Tuning an antibody Fv against CyaY

The target is CyaY, a bacterial iron-sulfur cluster assembly protein. The site is a face of its beta sheet, with adjoining loops and part of a helix.

Target: MMWPLAKVKFMSEAQFHEQVDDLFLQVEEILDEAESDIDYVNTSGLLTISCENASQIILSRQPPLSQVWLACLAGGLHFEQQQGSWRLTTDKSQTLGQCLAQALQAQAQERFDCSALDVLPA

Starting Fv: VH: EVQLQQSGAELVKPGASVKLSCTASGFSIRNHLIHWVKQRPEKGLEWIGRIYAKSGNTKYDPKFQDKATITADTSSNTAYLQLSSLTSEDTAVYYCAGSRVIYFDYWGQGTTLTVSS VL: DIQMTQSPASLSASVGETVTITCRASGNIDNFLAWYQQKQGKSPQLLVYNADILADGVPSRFSGSGSGTQYSLKINSLQPEDFGSYYCQHPDFDLYTFGGGTKLEIK

Backbone model:
């Protein structure tokens, strides 16, 4: 079932890309504090995270849907802006920060505080 | 050194089942997805399905949903492809491949399956 | 579901030539695209991922490009070891779709 379009706040494609660029920069800043051997590459609109055990996590964007995707070994998760944060489309109680932290715990065996990702800029 | 070693060639009769194996060395299948890919002699590559060995979660191309069963044994670092109710259309080379998330970084050498009466 | 249309199906070229293989998706795939090389009698090998990033050990004469629905693999100055088959692929977690392949033959 689709949300009514009249109730969804639309942003321009340029605004979307700016917000996702800022989001990816925040993720990079979190990863720069990693104790484990984590690398990342931000290119072609994708942020690819390589964990010490060789597994990966990919963050990407879907501009026509105004969504961010998180690809991890457990599955593909989609997030949209709602109530001031990026929220999982299949469970609005979960945020991008929470899901990314769970993926990093599972794949990098390291706890990260990703709560900064859950606060959209004013 | 990362390697996927597949089981040897199989010659089987129509109607039988076969189970192909793919053993990883140099990495743990718990930290990767394992995929199976079919290639018939005159055809391209067809994705069959994949397993996340840590959870046991599987996904299949609908074409193979009733033909293939993918399993894994993390203690032996081995994934399996079982093919049932074999016909001549199942004659192919079967590859296993490993992905770090979505791209097939590692490939096995392939297993030739021949279904013949 | 996304369909991948690859062209040409076959291509003859001489050593030293430059060739381009194309792949078109039925919908926007946002650079989620890989290229695989399969030499005769061998298993496939990852060549390019994320549309334009070369896998480790791949010579710089290979390059990927494209966006949206249209992607290309370019091989500059063909070498004898480049002949074989090439496949594009779109990964979508629940369904991984290969293009039909391009057989690159020496002529």
């Amino acid at each position: 079932m689709m949300w009514p379009l009249a109730k969804v706040k639309f942003m321009s494609e340029a605004q979307f890309h700016e917000q996702v660029d800022d989001l990816f920069l925040q993720v990079e800043e979190i990863l720069d504090e990693a104790e484990s051997d984590i690398d990342y590459v931000n290119t072609s609109g994708l942020l690819t995270i390589s964990c010490e055990n060789a597994s990966q996590i990919i963050l990407s964007r879907q501009p026509p849907l105004s969504q961010v995707w998180l690809a991890c070994l457990a599955g593909g998760l989609h997030f949209e802006q709602q109530q001031g944060s990026w929220r999982l489309t299949t469970d609005k109680s979960q945020t991008l920060g929470q899901c990314l932290a769970q993926a990093l715990q599972a794949q990098a065996q390291e706890r990260f505080d990703c709560s900064a990702l859950d606060v959209l800029p004013a | 050194e990362v390697q996927l070693q597949q089981s040897g060639a199989e010659l089987v009769k129509p109607g039988a089942s076969v189970k192909l194996s793919c053993t990883a060395s140099g990495f743990s299948i718990r930290n990767h997805l394992i995929h199976w890919v079919k290639q018939r002699p005159e055809k391209g590559l067809e994705w069959i399905g994949r397993i996340y060995a840590k959870s046991g979660n599987t996904k299949y191309d609908p074409k193979f949903q009733d033909k293939a069963t993918i399993t894994a044994d993390t203690s032996s670092n081995t994934a399996y492809l079982q093919l049932s109710s074999l016909t001549s259309e199942d004659t192919a080379v079967y590859y296993c491949a490993g992905s770090r998330v979505i791209y097939f970084d590692y490939w096995g050498q392939g297993t030739t399956l021949t279904v013949s009466s | 579901d996304i369909q991948m249309t690859q062209s040409p199906a076959s291509l003859s070229a001489s050593v030293g030539e430059t060739v381009t293989i194309t792949c078109r998706a039925s919908g926007n795939i946002d650079n989620f695209l890989a290229w695989y090389q399969q030499k005769q009698g061998k298993s496939p090998q990852l060549l390019v991922y994320n549309a334009d990033i070369l896998a480790d050990g791949v010579p710089s004469r290979f390059s990927g490009s494209g966006s949206g629905t249209q992607y290309s693999l370019k091989i500059n100055s063909l070498q004898p070891e480049d002949f074989g088959s090439y496949y594009c692929q779109h990964p979508d977690f629940d369904l991984y779709t290969f293009g039909g392949g391009t057989k690159l033959e020496i002529k």

All structures and effects here come from a model's prediction of the interface, and none is measured. H: and L: mark the Fv's heavy and light chains, each numbered sequentially, and unprefixed residues belong to CyaY. Each step is compared with the running best, initially the starting Fv.

Step 1 pairs H:R100Y with H:I102V in CDR-H3, for a large predicted loss. H:R100 lies along A54, S55 and Q56, sharing a backbone hydrogen bond with Q56, while H:I102 rests against I58. The variant cannot be placed reliably, so either the stiff ring or the shorter valine could be responsible.

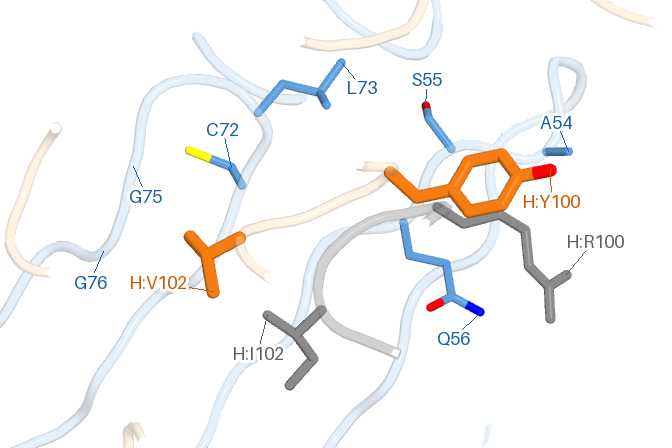
H:R100Y and H:I102V near A54, S55 and Q56, with old side chains gray, new ones orange and target residues blue. In every panel, a dashed line is a polar contact in that particular model; a bond that most other predictions lack is treated as absent in the text.

Step 2, H:L33D in CDR-H1, is computed to be highly unfavorable. The leucine meets L73 in a nonpolar contact, and with aspartate the binding mode becomes uncertain. Burying a charge against a leucine is probably too costly.

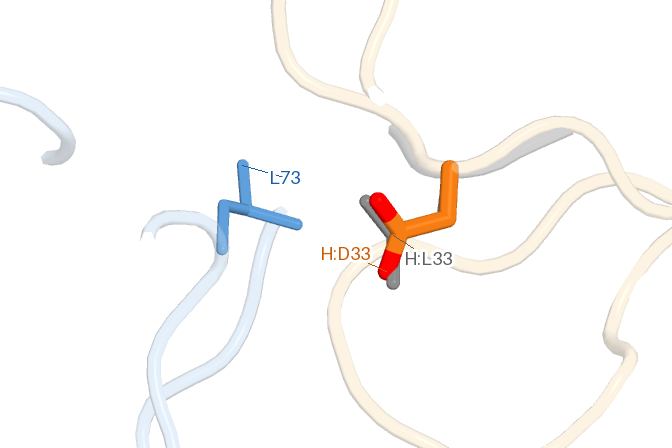
H:L33D beside L73, with the variant overlaid on the earlier pose.

In step 3, H:Y52D (CDR-H2) and L:N31K (CDR-L1), predicted affinity decreases. Aspartate only grazes L73, which the tyrosine covered, and lysine loses the asparagine's hydrogen bond to the S44 backbone. H:I102 and L:F32 also leave I58. New contacts with A54 and S44 apparently cannot make up for this.

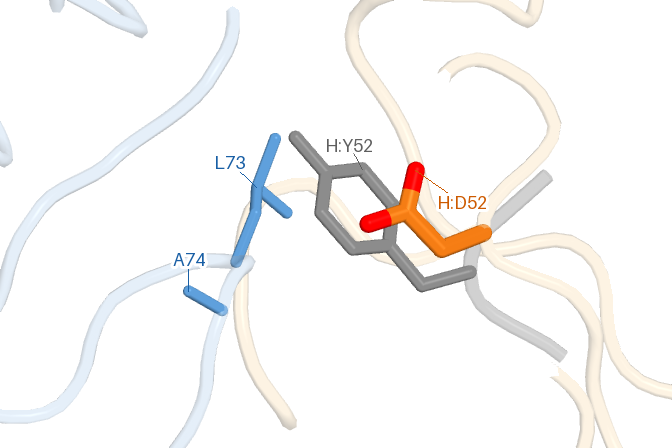
H:Y52D next to L73 and A74.

Step 4 combines H:R100W with L:D52Y in CDR-L2, and predicted affinity decreases sharply. Large aromatics replace the arginine along the Q56 strand and an aspartate that hydrogen-bonds to S44. No dependable complex emerges to show which matters more.

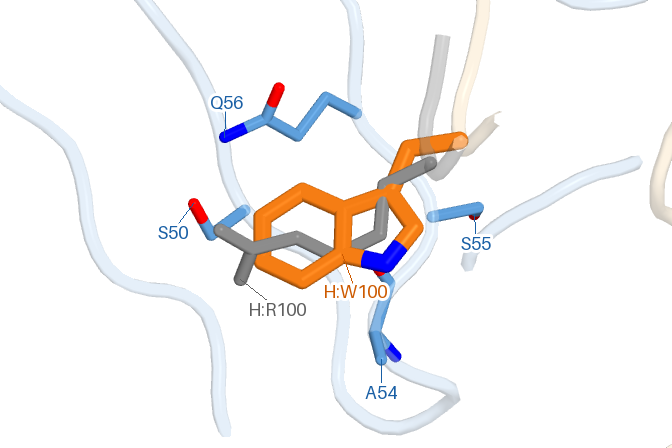
H:R100W by A54, S55 and Q56.

Step 5, H:V101S in CDR-H3, brings a large predicted loss. The valine nestles among Q56, I58, A71 and C72. Serine yields no trustworthy structure, but being smaller and polar, it likely leaves this largely nonpolar spot underfilled.

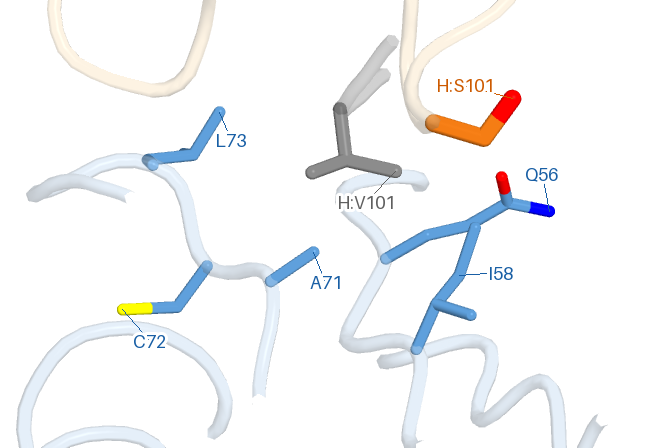
H:V101S among Q56, I58, A71 and C72, overlaid on the earlier pose.

Step 6, H:R100K with H:Y106F in CDR-H3, is computed to be strongly unfavorable. Lysine preserves the arginine's contacts, backbone bond included, and phenylalanine gives up only a faint touch on A54. The contacts do not explain a drop this large.

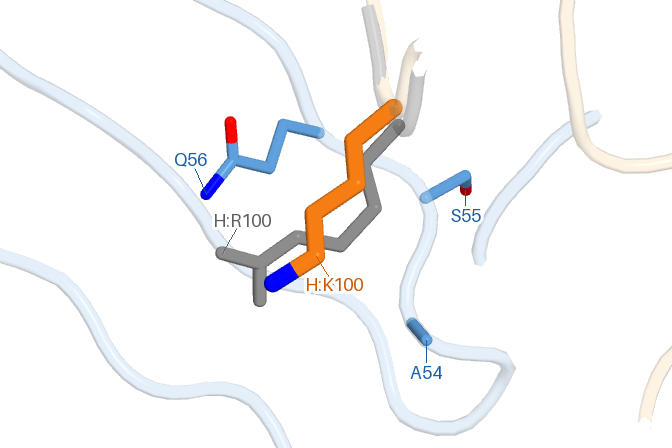
H:R100K alongside A54, S55 and Q56.

With step 7, L:F93P in CDR-L3, predicted affinity increases. Proline keeps the phenylalanine's contacts with A71, G75 and G76 and adds W69, while neighboring L:D94 gains a hydrogen bond to the G76 backbone. Glycines leave the main chain exposed, and a compact ring that restrains the loop may suit that flat surface. This becomes the running best.

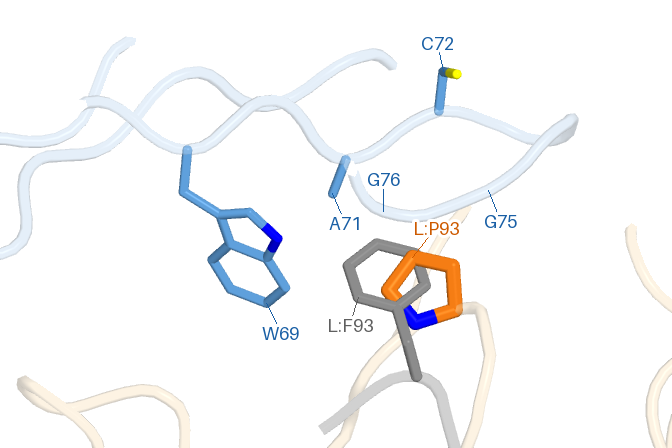
L:F93P against W69, A71, G75 and G76.

Step 8 is H:Y52F, a predicted loss. The tyrosine now contacts both L73 and A74, whereas phenylalanine retains only L73, and the L:D94 bond to G76 disappears. Since only a hydroxyl is removed, that group may help seat the Fv on this loop.

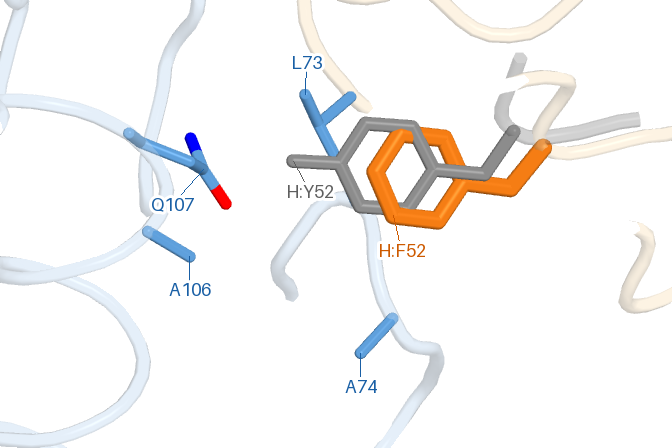
H:Y52F near L73, A74, A106 and Q107.

Step 9 tries H:Y52F again with H:V101W, and predicted affinity decreases steeply. The model cannot settle on a complex. Because H:Y52F alone was milder, the extra damage points to tryptophan, probably too bulky for the valine's niche between Q56 and A71.

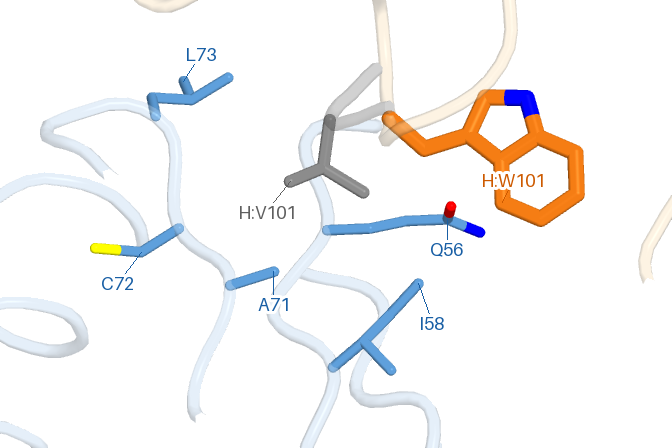
H:V101W amid Q56, I58, A71 and C72, superimposed on the earlier pose.

Step 10, H:S99W in CDR-H3, is computed to be very unfavorable. Serine just brushes L73, and the tryptophan variant has no reliable placement. Light contact need not mean spare room, and an indole here may crowd the target or distort the loop.

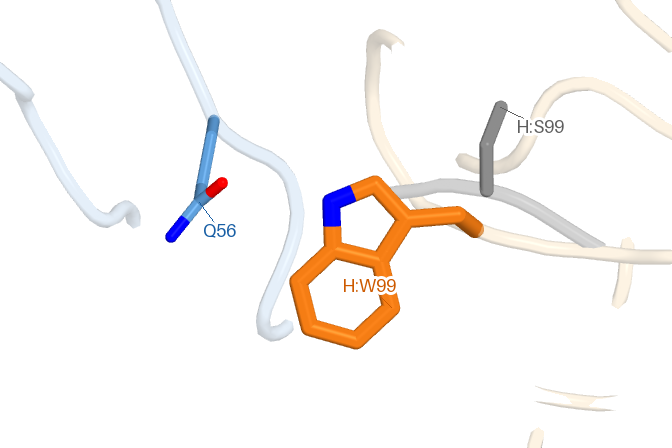
H:S99W near Q56, superimposed on the earlier pose.

Step 11 joins H:K54Y in CDR-H2 to L:D94V, giving a predicted loss. The lysine hydrogen-bonds to the backbone of A106 in the helix, and the aspartate to that of G76. Neither replacement holds a lasting contact, which suggests that exposed main chain favors these polar partners.

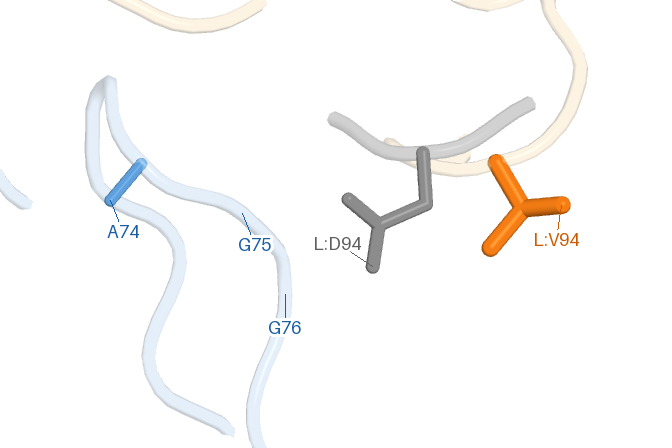
L:D94V beside A74, G75 and G76.

Step 12, L:D30E (CDR-L1) with L:P91I (CDR-L3), leaves predicted affinity essentially unchanged. The longer glutamate reaches P63 and P64, where aspartate only skimmed R61 to P63, and L:91 stays marginal to W69. Meanwhile L:F32 loses L46 and I58, and L:P93 loses A71. The changes may cancel, and neither mutation is kept.

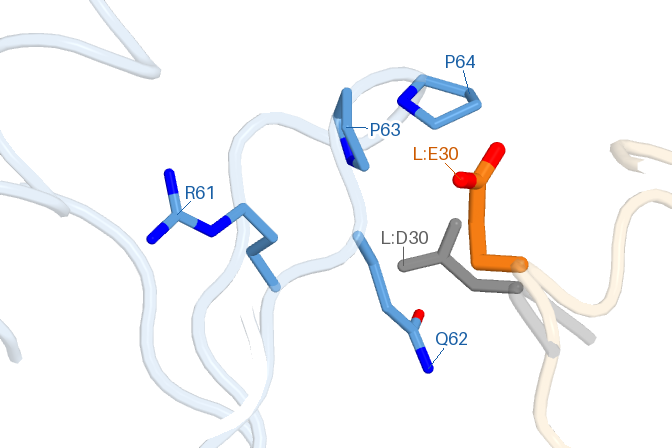
L:D30E by R61, Q62, P63 and P64.

For step 13, H:N31W in CDR-H1 plus H:R100E, the predicted loss is large. Tryptophan replaces an asparagine hydrogen-bonded to N53, and glutamate reverses the charge beside A54 and Q56. With the resulting complex uncertain, the two effects cannot be separated.

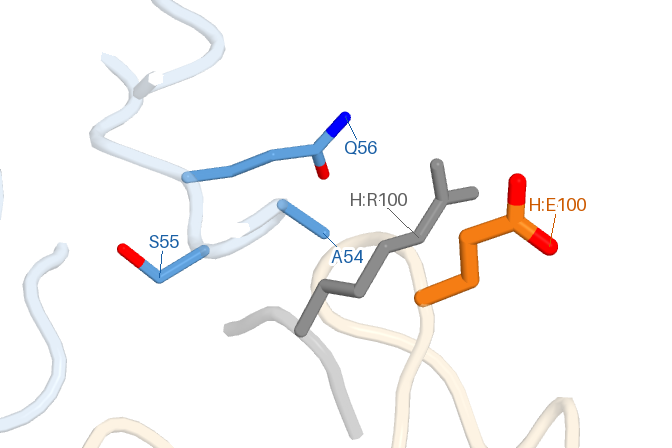
H:R100E along A54, S55 and Q56, laid over the earlier pose.

Step 14, H:L33N with H:I102L, is computed to be favorable. Asparagine keeps the leucine's contact with L73 and adds a hydrogen bond to its backbone. Unlike the aspartate of step 2, it is neutral and can donate such a bond. H:L102 extends from I58 to W69, and H:R50 in CDR-H2 now bonds to the A74 backbone. Either mutation could drive the gain, and both enter the running best.

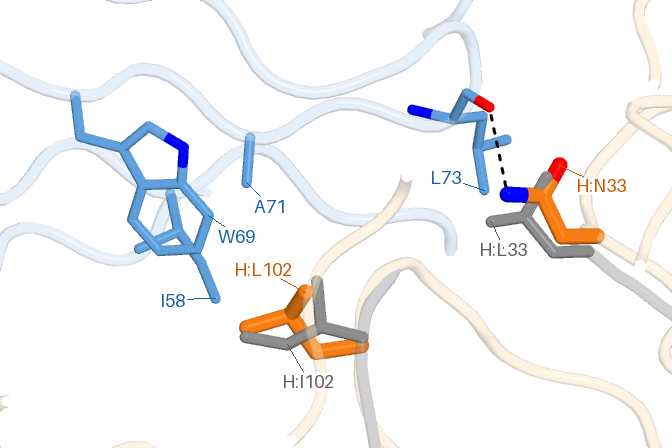
H:I102L and H:L33N with I58, W69, A71 and L73.

In step 15, H:R50L with L:P93D, predicted affinity decreases greatly. Leucine cannot make the arginine's bond to A74, and aspartate trades the proline's contacts from W69 to G76 for a hydrogen bond to H78. L:D94 loses G76, and H:L102 shifts from W69 to A71. CDR-L2 picks up bonds to S44 and T48, seemingly poor compensation for loosening the hold around the A74 loop.

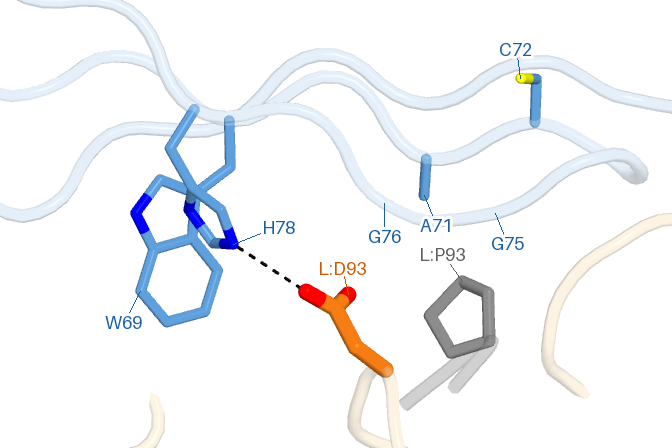
L:P93D near W69, A71, G75, G76 and H78.

Step 16 makes H:H32A in CDR-H1 and H:S55Q in CDR-H2, for a predicted gain. Alanine, like the histidine, hardly meets L73, while glutamine comes lightly against A74 and A106, where serine had no lasting contact. The clearest difference is a new bond from H:N57 to the A74 backbone, so the benefit may be indirect, through loop seating. Both mutations are carried forward.

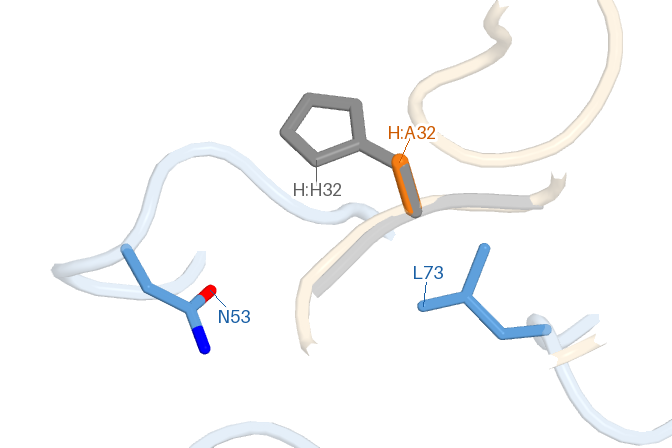
H:H32A near N53 and L73.

Step 17, H:N31S, makes no appreciable difference to predicted affinity. Serine still sits against N53 but lacks the asparagine's hydrogen bond, suggesting that bond contributes little. The running best keeps asparagine.

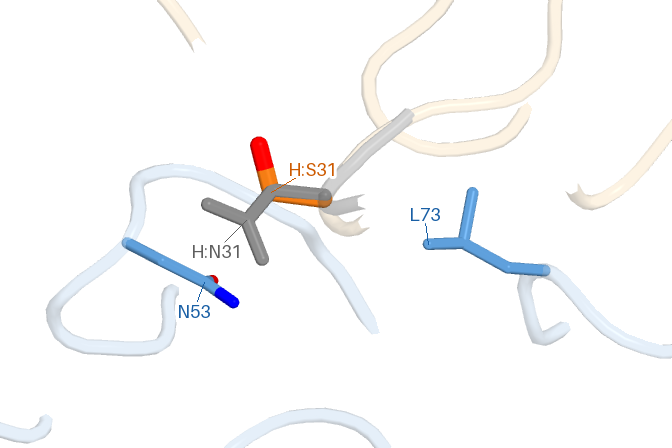
H:N31S near N53 and L73.

The best design overall is that of step 16, carrying H:H32A, H:L33N, H:S55Q, H:I102L and L:F93P. It shows a large predicted gain over the start, with a confidently modelled interface.

Final Fv: VH: EVQLQQSGAELVKPGASVKLSCTASGFSIRNANIHWVKQRPEKGLEWIGRIYAKQGNTKYDPKFQDKATITADTSSNTAYLQLSSLTSEDTAVYYCAGSRVLYFDYWGQGTTLTVSS VL: DIQMTQSPASLSASVGETVTITCRASGNIDNFLAWYQQKQGKSPQLLVYNADILADGVPSRFSGSGSGTQYSLKINSLQPEDFGSYYCQHPDPDLYTFGGGTKLEIK

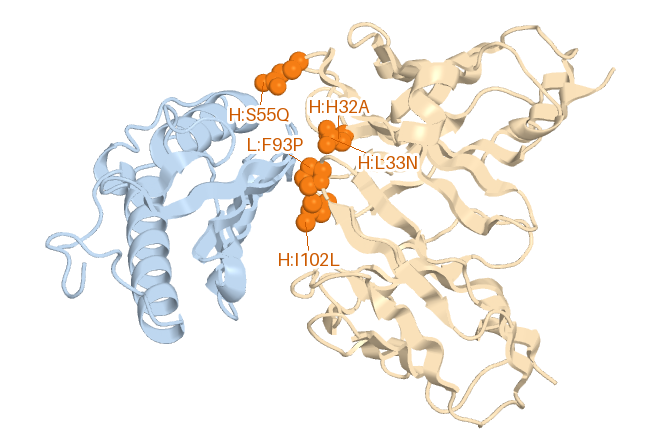
The final complex, with CyaY pale blue, the Fv pale orange and side chains that differ from the start as orange spheres.

The predictions favor closely fitted nonpolar side chains over the sheet: valine at H:101 between Q56 and A71, leucine at H:102 and phenylalanine at L:32 on I58 and W69, and proline at L:93 over A71, G75 and G76. Around L73 to G76 they favor tyrosine at H:52 and polar partners for the backbone, namely H:N33, H:R50, H:N57 and L:D94, with H:K54 reaching A106. Arginine is the safest choice at H:100, although every replacement came with a second mutation. H:31, L:30 and L:91 look more tolerant. The models argue against tryptophan at H:99 or H:101, serine at H:101, aspartate against L73, and removing the hydroxyl of H:Y52.